The target is a DUF5615 domain-containing protein from the Microgenomates group.

Target sequence: MSKKLKFIADESLEYSIVLWLRKLNYDVIAIAEDFPSLEDERVLEKATQETRIIITNDKDFGDLIFLKQLPHKGVVLLRFRTEVVKTKIKFLKSFLKNYSNKIINKFTVIDESKIRIRKSEDS

Starting nanobody, numbered sequentially like the target: EVQLQASGGGLVQAGGSLRLSCAASRSIRRIMSTGWYRQAPGKQRELVASIDSEGITFYPDSVKGRFAISRDNAENTVYLQMNSLKPEDTAVYYCNTEEFPKRDFWGQGTQVTVSS

Modelled complex:
Amino acid sequence: MSKKLKFIADESLEYSIVLWLRKLNYDVIAIAEDFPSLEDERVLEKATQETRIIITNDKDFGDLIFLKQLPHKGVVLLRFRTEVVKTKIKFLKSFLKNYSNKIINKFTVIDESKIRIRKSEDS
Amino acid sequence: EVQLQASGGGLVQAGGSLRLSCAASRSIRRIMSTGWYRQAPGKQRELVASIDSEGITFYPDSVKGRFAISRDNAENTVYLQMNSLKPEDTAVYYCNTEEFPKRDFWGQGTQVTVSS
Repeated sequence: MSKKLKFIADESLEYSIVLWLRKLNYDVIAIAEDFPSLEDERVLEKATQETRIIITNDKDFGDLIFLKQLPHKGVVLLRFRTEVVKTKIKFLKSFLKNYSNKIINKFTVIDESKIRIRKSEDS
Repeated sequence: EVQLQASGGGLVQAGGSLRLSCAASRSIRRIMSTGWYRQAPGKQRELVASIDSEGITFYPDSVKGRFAISRDNAENTVYLQMNSLKPEDTAVYYCNTEEFPKRDFWGQGTQVTVSS
């Protein structure tokens, strides 16, 4: 298999999840580390330029993708009801094992009950 | 303004089958997922089946292998085939369509009663 996925984590994502992804050898830029307070639209631009999948708890990225129709290289939106990071990691571990090859250029939403993946809209 | 109409419920003996239908009042363009939930008296509403725009389905272990969700886009209808029904499946079944980004549409529900 070629390269592991590249991510960008916005400030909404728990830092322990960033660390966990890096432990698995994913290339993760964390906005909180290098670009604090960067606005969501700018985060999306950076992710697109660097071919990174955004991983976020912030539903506003959905508005950017589908209401404003901004380009992206993939978005993974977490909508867990739990605040327990260990539980989020449990679901993310299974998710990455089974779907990592299906999320590039897709908008993906994950919660405790299901995963839903949607293709980007054509222009 | 989208209305979902769930139908096909009823009384059935254990081991029997039912097919639920969920028809949308018009085409829904930006579907993230469509699915079925159920709620028995005194219990929380739970997912029993979903299908996303990529065709990926999810089932909890309690129904896996017995229930099958399918979609007919020409009819704006989603179906739930329920086989090998058990008294524990007795509940009101609700269909749901999740429209991007975060708009949910819910049907009124249809009663399924499985007698022993």

Every structure and outcome here is a computed prediction, and nothing has been measured in an experiment.

What happens if the binder's CDR2 loop changes serine 50 to glycine, glutamate 54 to arginine and phenylalanine 58 to tyrosine? Ser50 grazes target Lys114, Glu54 lies against target Ile117 and Lys119 and hydrogen-bonds to the latter's backbone, and Phe58 rests on target Lys114 and Ile115.

The variant ranks worse than the starting design, which remains the baseline, and it has no reliable predicted placement. One possible cause is repulsion between the new arginine and target Lys119.

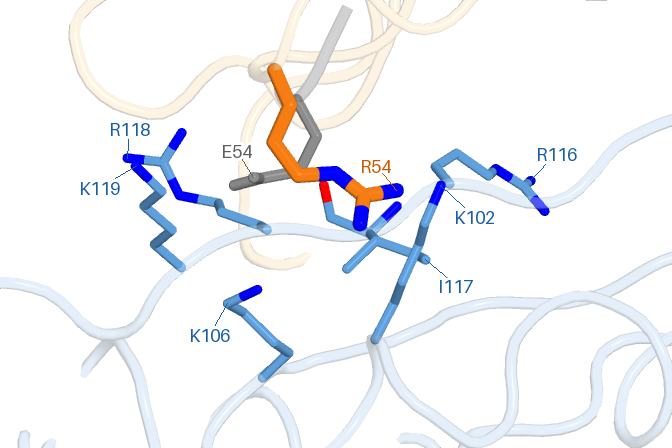
Glutamate 54 to arginine, overlaid on the baseline pose near target Ile117 and Lys119, with the old side chain gray, the new one orange and target residues blue. Each close-up shows one of several predicted models, with close polar atoms joined by dashes; the discussion ignores those that don't recur across predictions.

How about isoleucine 31 to proline, aspartate 52 to glutamate and proline 101 to valine? The Ile31 backbone hydrogen-bonds to target Arg118, Asp52 touches target Arg116 and bonds to the Ile117 backbone, and Pro101 skims target Gly62 and Asp63.

This ranks worse, with no dependable pose. Proline cannot donate a backbone hydrogen bond and glutamate reaches farther than aspartate, so either could upset the bonding along the target's strand.

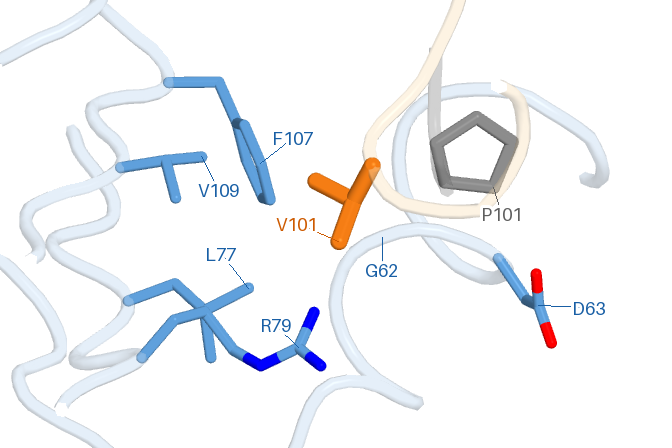
Proline 101 to valine, near target Gly62 and Asp63.

What of glutamate 54 to isoleucine, phenylalanine 100 to leucine and lysine 102 to leucine? Glu54 meets target Ile117 and Lys119, Phe100 in CDR3 covers target Gly62, Phe66 and Phe107, and Lys102 has no lasting partner.

The variant ranks better and becomes the baseline. Ile54 keeps both neighbors without the backbone hydrogen bond, and binder Asp52 gains packing against target Ile117. Leu100 sits against target Phe66, Phe107 and Arg118, while Leu102 brushes target Lys59, Leu77, Arg79 and Val109. Nonpolar side chains may suit these partly greasy, partly basic patches, though no single edit can take the credit.

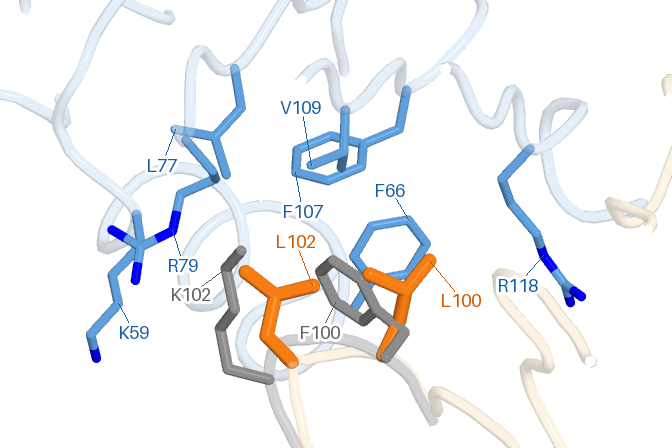
Phenylalanine 100 to leucine and lysine 102 to leucine, among target Phe66, Leu77, Arg79 and Phe107.

What does methionine 32 to leucine do alone? In CDR1, Met32 spreads across target Phe107, Thr108, Val109, Arg116, Ile117 and Arg118.

It ranks better and is carried forward. Leu32 touches target Val109, Arg116 and Arg118, while target Lys114 loses its hydrogen bond to binder Ser33 and gains a salt bridge with binder Glu98. The less flexible leucine may settle against the strands at a lower cost, despite its smaller footprint.

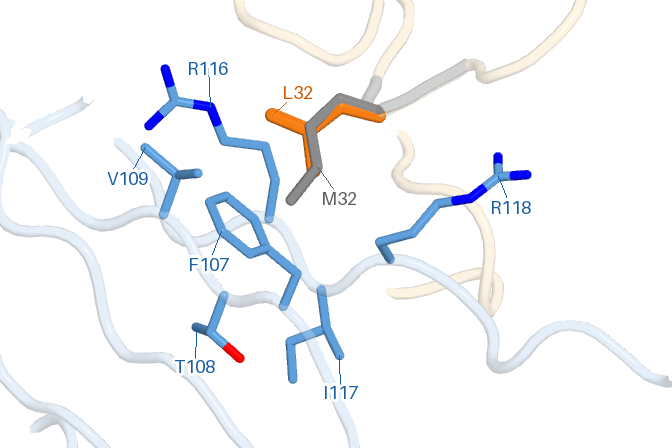
Methionine 32 to leucine, facing target Val109, Arg116 and Arg118.

Binder Pro101 now leans on target Leu67, so what follows from changing proline 101 to aspartate?

The result ranks worse. Asp101 finds no steady partner and binder Arg30 lets go of target Phe66, although binder Arg29 and Leu102 gain contacts. Proline probably helps shape the loop, and an acid may be unwelcome near target Asp63.

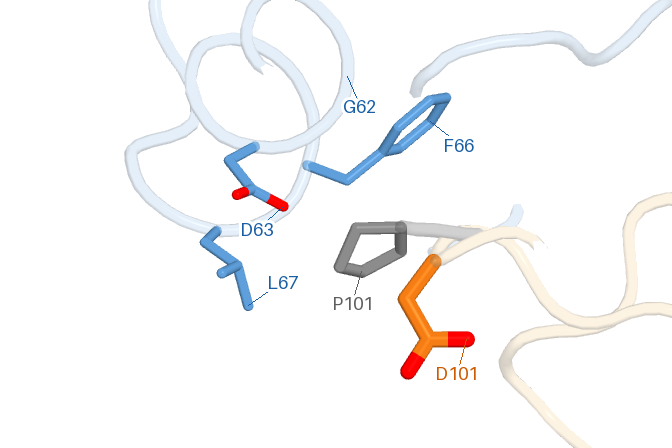
Proline 101 to aspartate, beside target Asp63, Phe66 and Leu67.

Where do serine 53 to phenylalanine, asparagine 96 to valine and leucine 100 to tyrosine lead? Ser53 hydrogen-bonds to the target backbone at Ile117 and Lys119 and touches Arg118. Asn96 just reaches target Lys114, and Leu100 contacts target Phe66, Phe107 and Arg118.

They give a variant that ranks far worse and cannot be placed with confidence. Losing the serine hydroxyl beside the target backbone is a plausible cause, but the other edits may contribute.

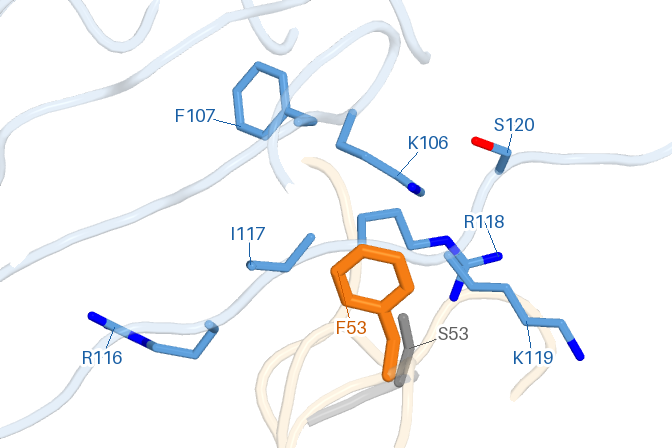
Serine 53 to phenylalanine, overlaid on the baseline pose by target Ile117, Arg118 and Lys119.

And if leucine 100 to tyrosine comes with serine 33 to glycine and isoleucine 54 to leucine? Leu100 adjoins the target's Phe66 and Phe107, Ser33 its Arg116, and Ile54 its Ile117 and Lys119.

This too ranks far worse, without a trustworthy pose. Suspicion falls on the shared tyrosine, whose hydroxyl might lack a partner, but it is never tested alone.

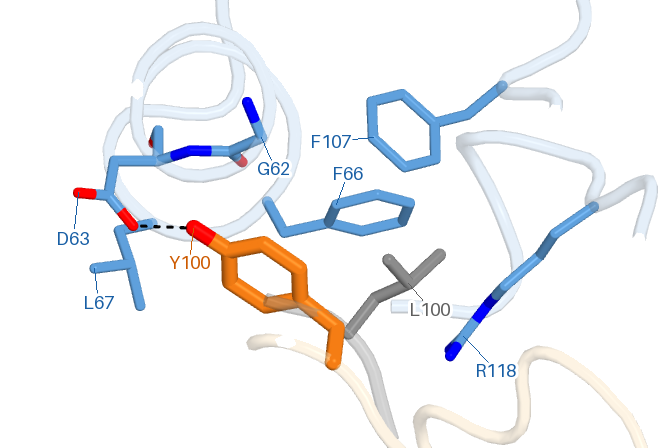
Leucine 100 to tyrosine, near target Phe66, Phe107 and Arg118.

How does the binder respond to arginine 30 to methionine, leucine 32 to glutamine and serine 53 to arginine? Arg30 touches target Phe66 and bonds to its backbone, Leu32 covers target Val109, Arg116 and Arg118, and Ser53 bonds to the target backbone.

It ranks far worse, and its position is uncertain. Glutamine brings a polar group to a nonpolar contact, and Arg53 adds positive charge near target Arg118 and Lys119. Either could be costly.

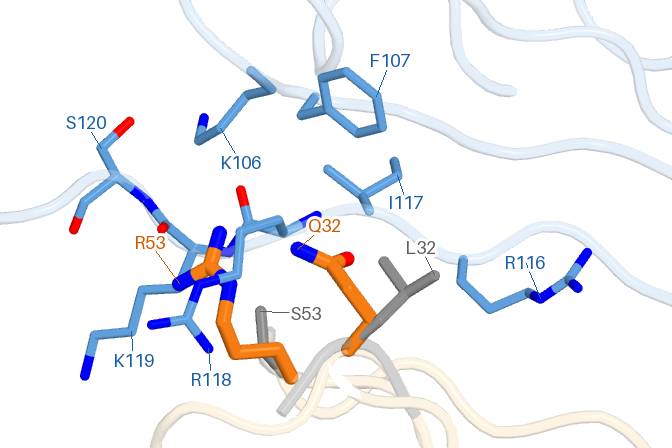
Leucine 32 to glutamine and serine 53 to arginine, overlaid on the baseline pose near target Arg116, Arg118 and Lys119.

What about just aspartate 52 to tyrosine? Asp52 lies against target Arg116 and Ile117 and hydrogen-bonds to the Ile117 backbone.

With this one edit, the design ranks far worse and no convincing pose emerges. The site seems to need a short hydrogen-bond acceptor, with negative charge perhaps helping beside target Arg116. That also fits the earlier variant carrying the longer glutamate.

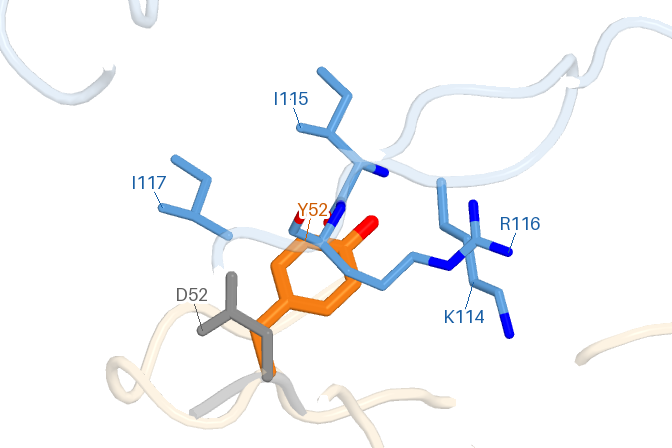
Aspartate 52 to tyrosine, overlaid on the baseline pose beside target Arg116 and Ile117.

What would you expect from arginine 30 to isoleucine, isoleucine 54 to leucine and isoleucine 56 to lysine? On the target, Arg30 holds Phe66 and its backbone, Ile54 meets Ile117 and Lys119, and Ile56 meets Tyr99.

The variant ranks far worse. Yet Ile30 touches target Phe66 and Arg118, Leu54 keeps the same neighbors, and Lys56 both touches and hydrogen-bonds to target Tyr99. Apart from the lost bond to target Phe66, the contacts do little to explain the drop.

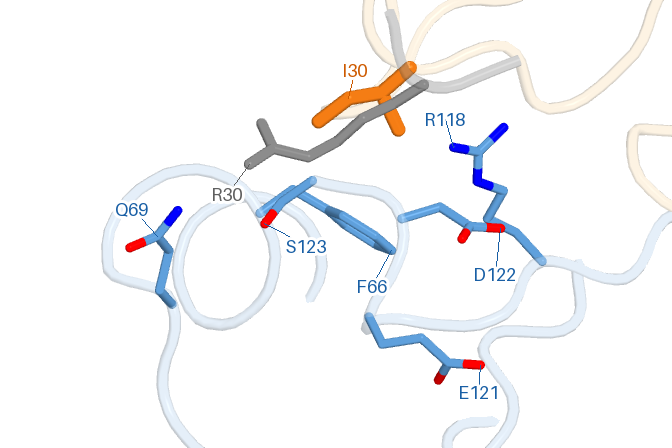
Arginine 30 to isoleucine, near target Phe66 and Arg118.

How do phenylalanine 58 to asparagine and leucine 100 to phenylalanine fare? Phe58 rests on target Tyr99, Lys114 and Ile115, and Leu100 on target Phe66, Phe107 and Arg118.

Together they rank far worse. Asn58 stays against target Lys114 and bonds to the Ile115 backbone but leaves Tyr99, while Phe100 keeps leucine's partners. Binder Ser53 and Leu102 lose contacts, and Arg29 gains one. A new hydrogen bond may be poor payment for the ring at 58, though the edits cannot be separated.

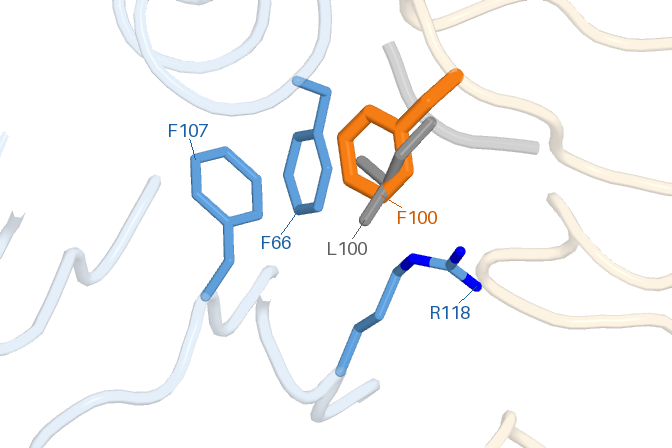
Leucine 100 to phenylalanine, among target Phe66, Phe107 and Arg118.

What if CDR3 changes glutamate 98 to tyrosine and proline 101 to tryptophan? Glu98 forms salt bridges with target Lys114 and Arg116, and Pro101 touches target Leu67.

The design ranks far worse, with no reliable placement. Neutral tyrosine cannot replace the salt bridges, and removing proline may reshape the loop.

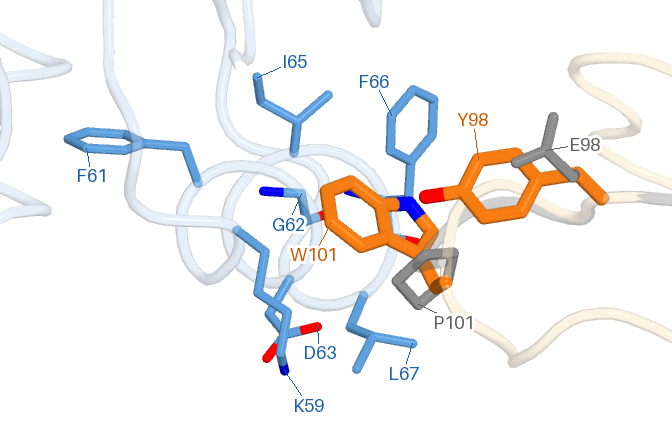
Glutamate 98 to tyrosine and proline 101 to tryptophan, overlaid on the baseline pose with target Asp63, Phe66 and Leu67.

With the same salt bridges and the same contact to target Leu67 in play, what comes of glutamate 98 to aspartate and proline 101 to leucine?

Again the variant ranks far worse and lacks a credible pose. The charge is preserved, which suggests that glutamate's reach, proline's rigidity or both matter.

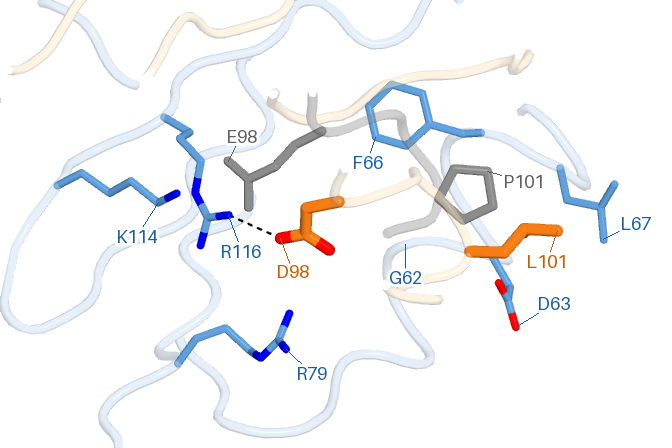
Glutamate 98 to aspartate and proline 101 to leucine, with target Leu67, Lys114 and Arg116.

What is the effect of aspartate 52 to methionine, serine 53 to glycine and glutamate 98 to arginine? Asp52 and Ser53 bond to the target backbone, while Glu98 pairs with target Lys114 and Arg116.

This combination ranks far worse, leaving the pose unresolved. It removes hydrogen-bonding side chains and puts a positive charge where the target is already positive, and both probably hurt.

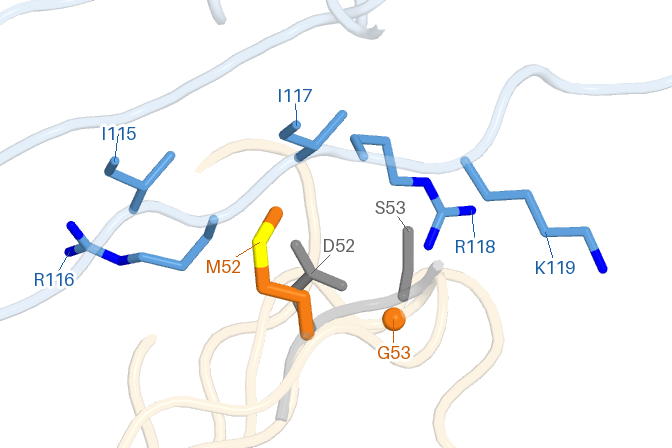
Aspartate 52 to methionine and serine 53 to glycine, overlaid on the baseline pose along target Arg116, Ile117 and Lys119.

What happens in CDR1 with arginine 30 to tyrosine and threonine 34 to glutamate? Arg30 touches target Phe66 and bonds to its backbone, whereas Thr34 makes no consistent contact.

The pair ranks better and sets a new baseline. Tyr30 gives up the backbone bond, but lies against target Phe66 and Glu121 and hydrogen-bonds to Gln69. Its ring and hydroxyl plausibly suit this mixed patch. Glu34 has no steady partner, yet may help by making the binder less positive opposite a basic surface.

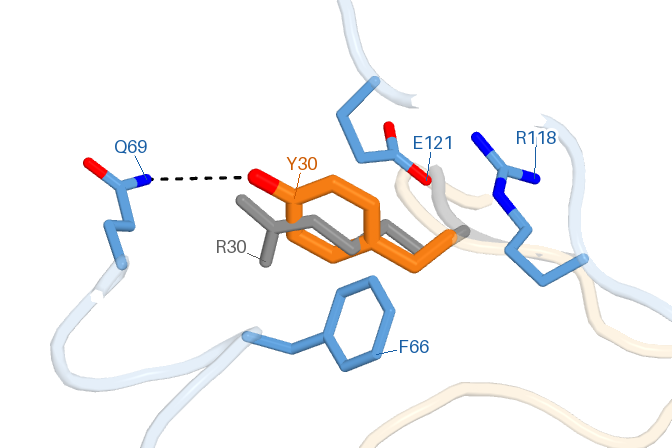
Arginine 30 to tyrosine, near target Phe66, Gln69 and Glu121.

How would you place serine 53 to histidine, glutamate 98 to aspartate and proline 101 to arginine? Ser53 now touches target Arg118 and bonds to the Lys119 backbone, Glu98 bridges target Lys114 and Arg116, and Pro101 meets target Asp63, Phe66 and Leu67.

The variant ranks far worse, despite new bonds. His53 hydrogen-bonds to target Ile117 and Arg118, Asp98 pairs with target Arg79 and Arg116, and Arg101 pairs with target Asp63. The cost may lie in the lost bridge to target Lys114, or in binder Tyr30 parting from target Gln69 and Glu121.

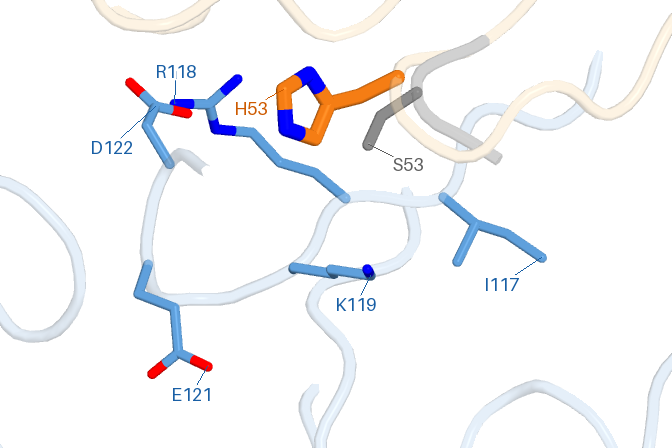
Serine 53 to histidine, beside target Ile117, Arg118 and Lys119.

What about leucine 32 to arginine with phenylalanine 58 to isoleucine? Leu32 sits on target Val109, Arg116 and Arg118, and Phe58 on target Tyr99, Lys114 and Ile115.

This ranks far worse, and no firm pose is predicted. An arginine beside the target's arginines is likely repelled, and isoleucine may not cover what the ring does.

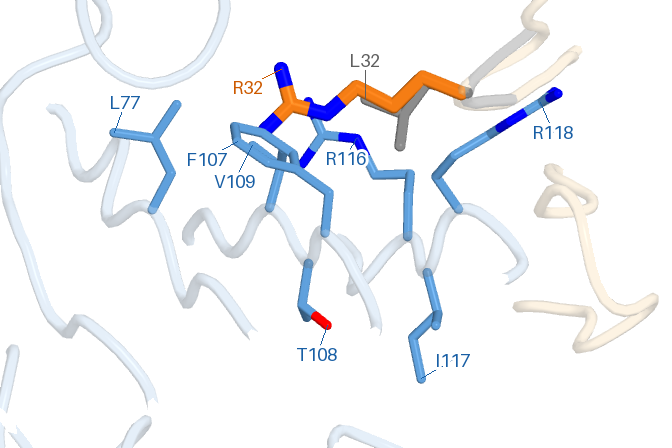
Leucine 32 to arginine, overlaid on the baseline pose facing target Val109, Arg116 and Arg118.

Where do serine 53 to asparagine and leucine 100 to tryptophan land? Ser53 engages target Arg118 and the Lys119 backbone, and Leu100 target Phe66, Phe107 and Arg118.

The variant ranks about the same, so the baseline stays. Asn53 keeps serine's contacts and adds hydrogen bonds to target Ile117 and Asp122. Trp100 spans target Lys59, Gly62, Phe66, Leu77 and Phe107 and bonds to Asp63. However, binder Leu32 shifts from target Val109 and Arg116 to Phe107, so gains and losses may cancel. Bulk alone is therefore unlikely to explain the variants with tyrosine at 100.

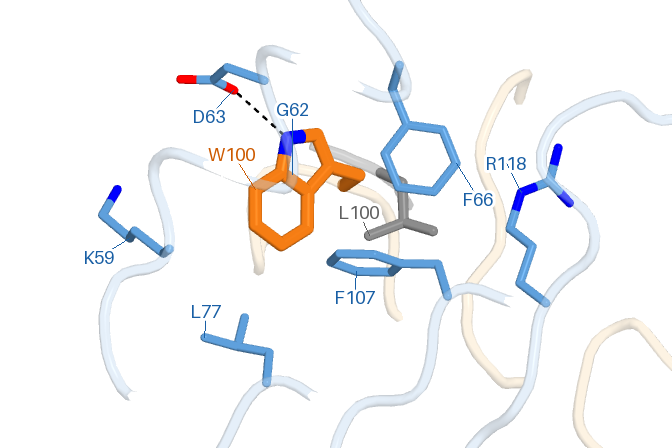
Leucine 100 to tryptophan, among target Asp63, Phe66, Leu77 and Phe107.

The best design carries Tyr30, Leu32, Glu34, Ile54, Leu100 and Leu102. It ranks far better than the start, with a confidently predicted interface.

Its sequence: EVQLQASGGGLVQAGGSLRLSCAASRSIRYILSEGWYRQAPGKQRELVASIDSIGITFYPDSVKGRFAISRDNAENTVYLQMNSLKPEDTAVYYCNTEELPLRDFWGQGTQVTVSS

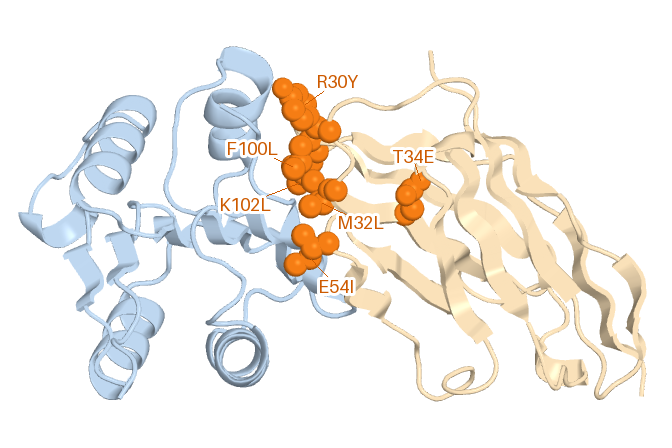
The final complex, with the target pale blue, the binder pale orange and side chains that differ from the start as orange spheres.

What, then, does this target want? Along its basic stretch from Lys114 to Lys119, the predictions favor a binder with aspartate at 52 and a small polar residue at 53 to bond to the backbone, and glutamate at 98 to reach target Lys114 and Arg116. Binder Tyr37 and the Ile31 backbone supply further hydrogen bonds.

Around these, the predictions favor nonpolar packing: Leu32 on target Val109 and the neighboring arginines, Ile54 and Ile56 by target Ile117, and Phe58 by target Tyr99 and Ile115. Binder Tyr30, Leu100 and Pro101 gather around the target's helical Phe66, while Leu102 reaches target Leu77 and Arg79.

Single edits support Leu32, Asp52 and Pro101, and warn against tyrosine at 52 and aspartate at 101. Less directly, the combined edits argue against positive charge facing the basic strand, tyrosine at 100, and replacing Phe58 or Glu98. The predictions favor keeping the established contacts together, since extra bonds elsewhere do not reliably make up for losing them.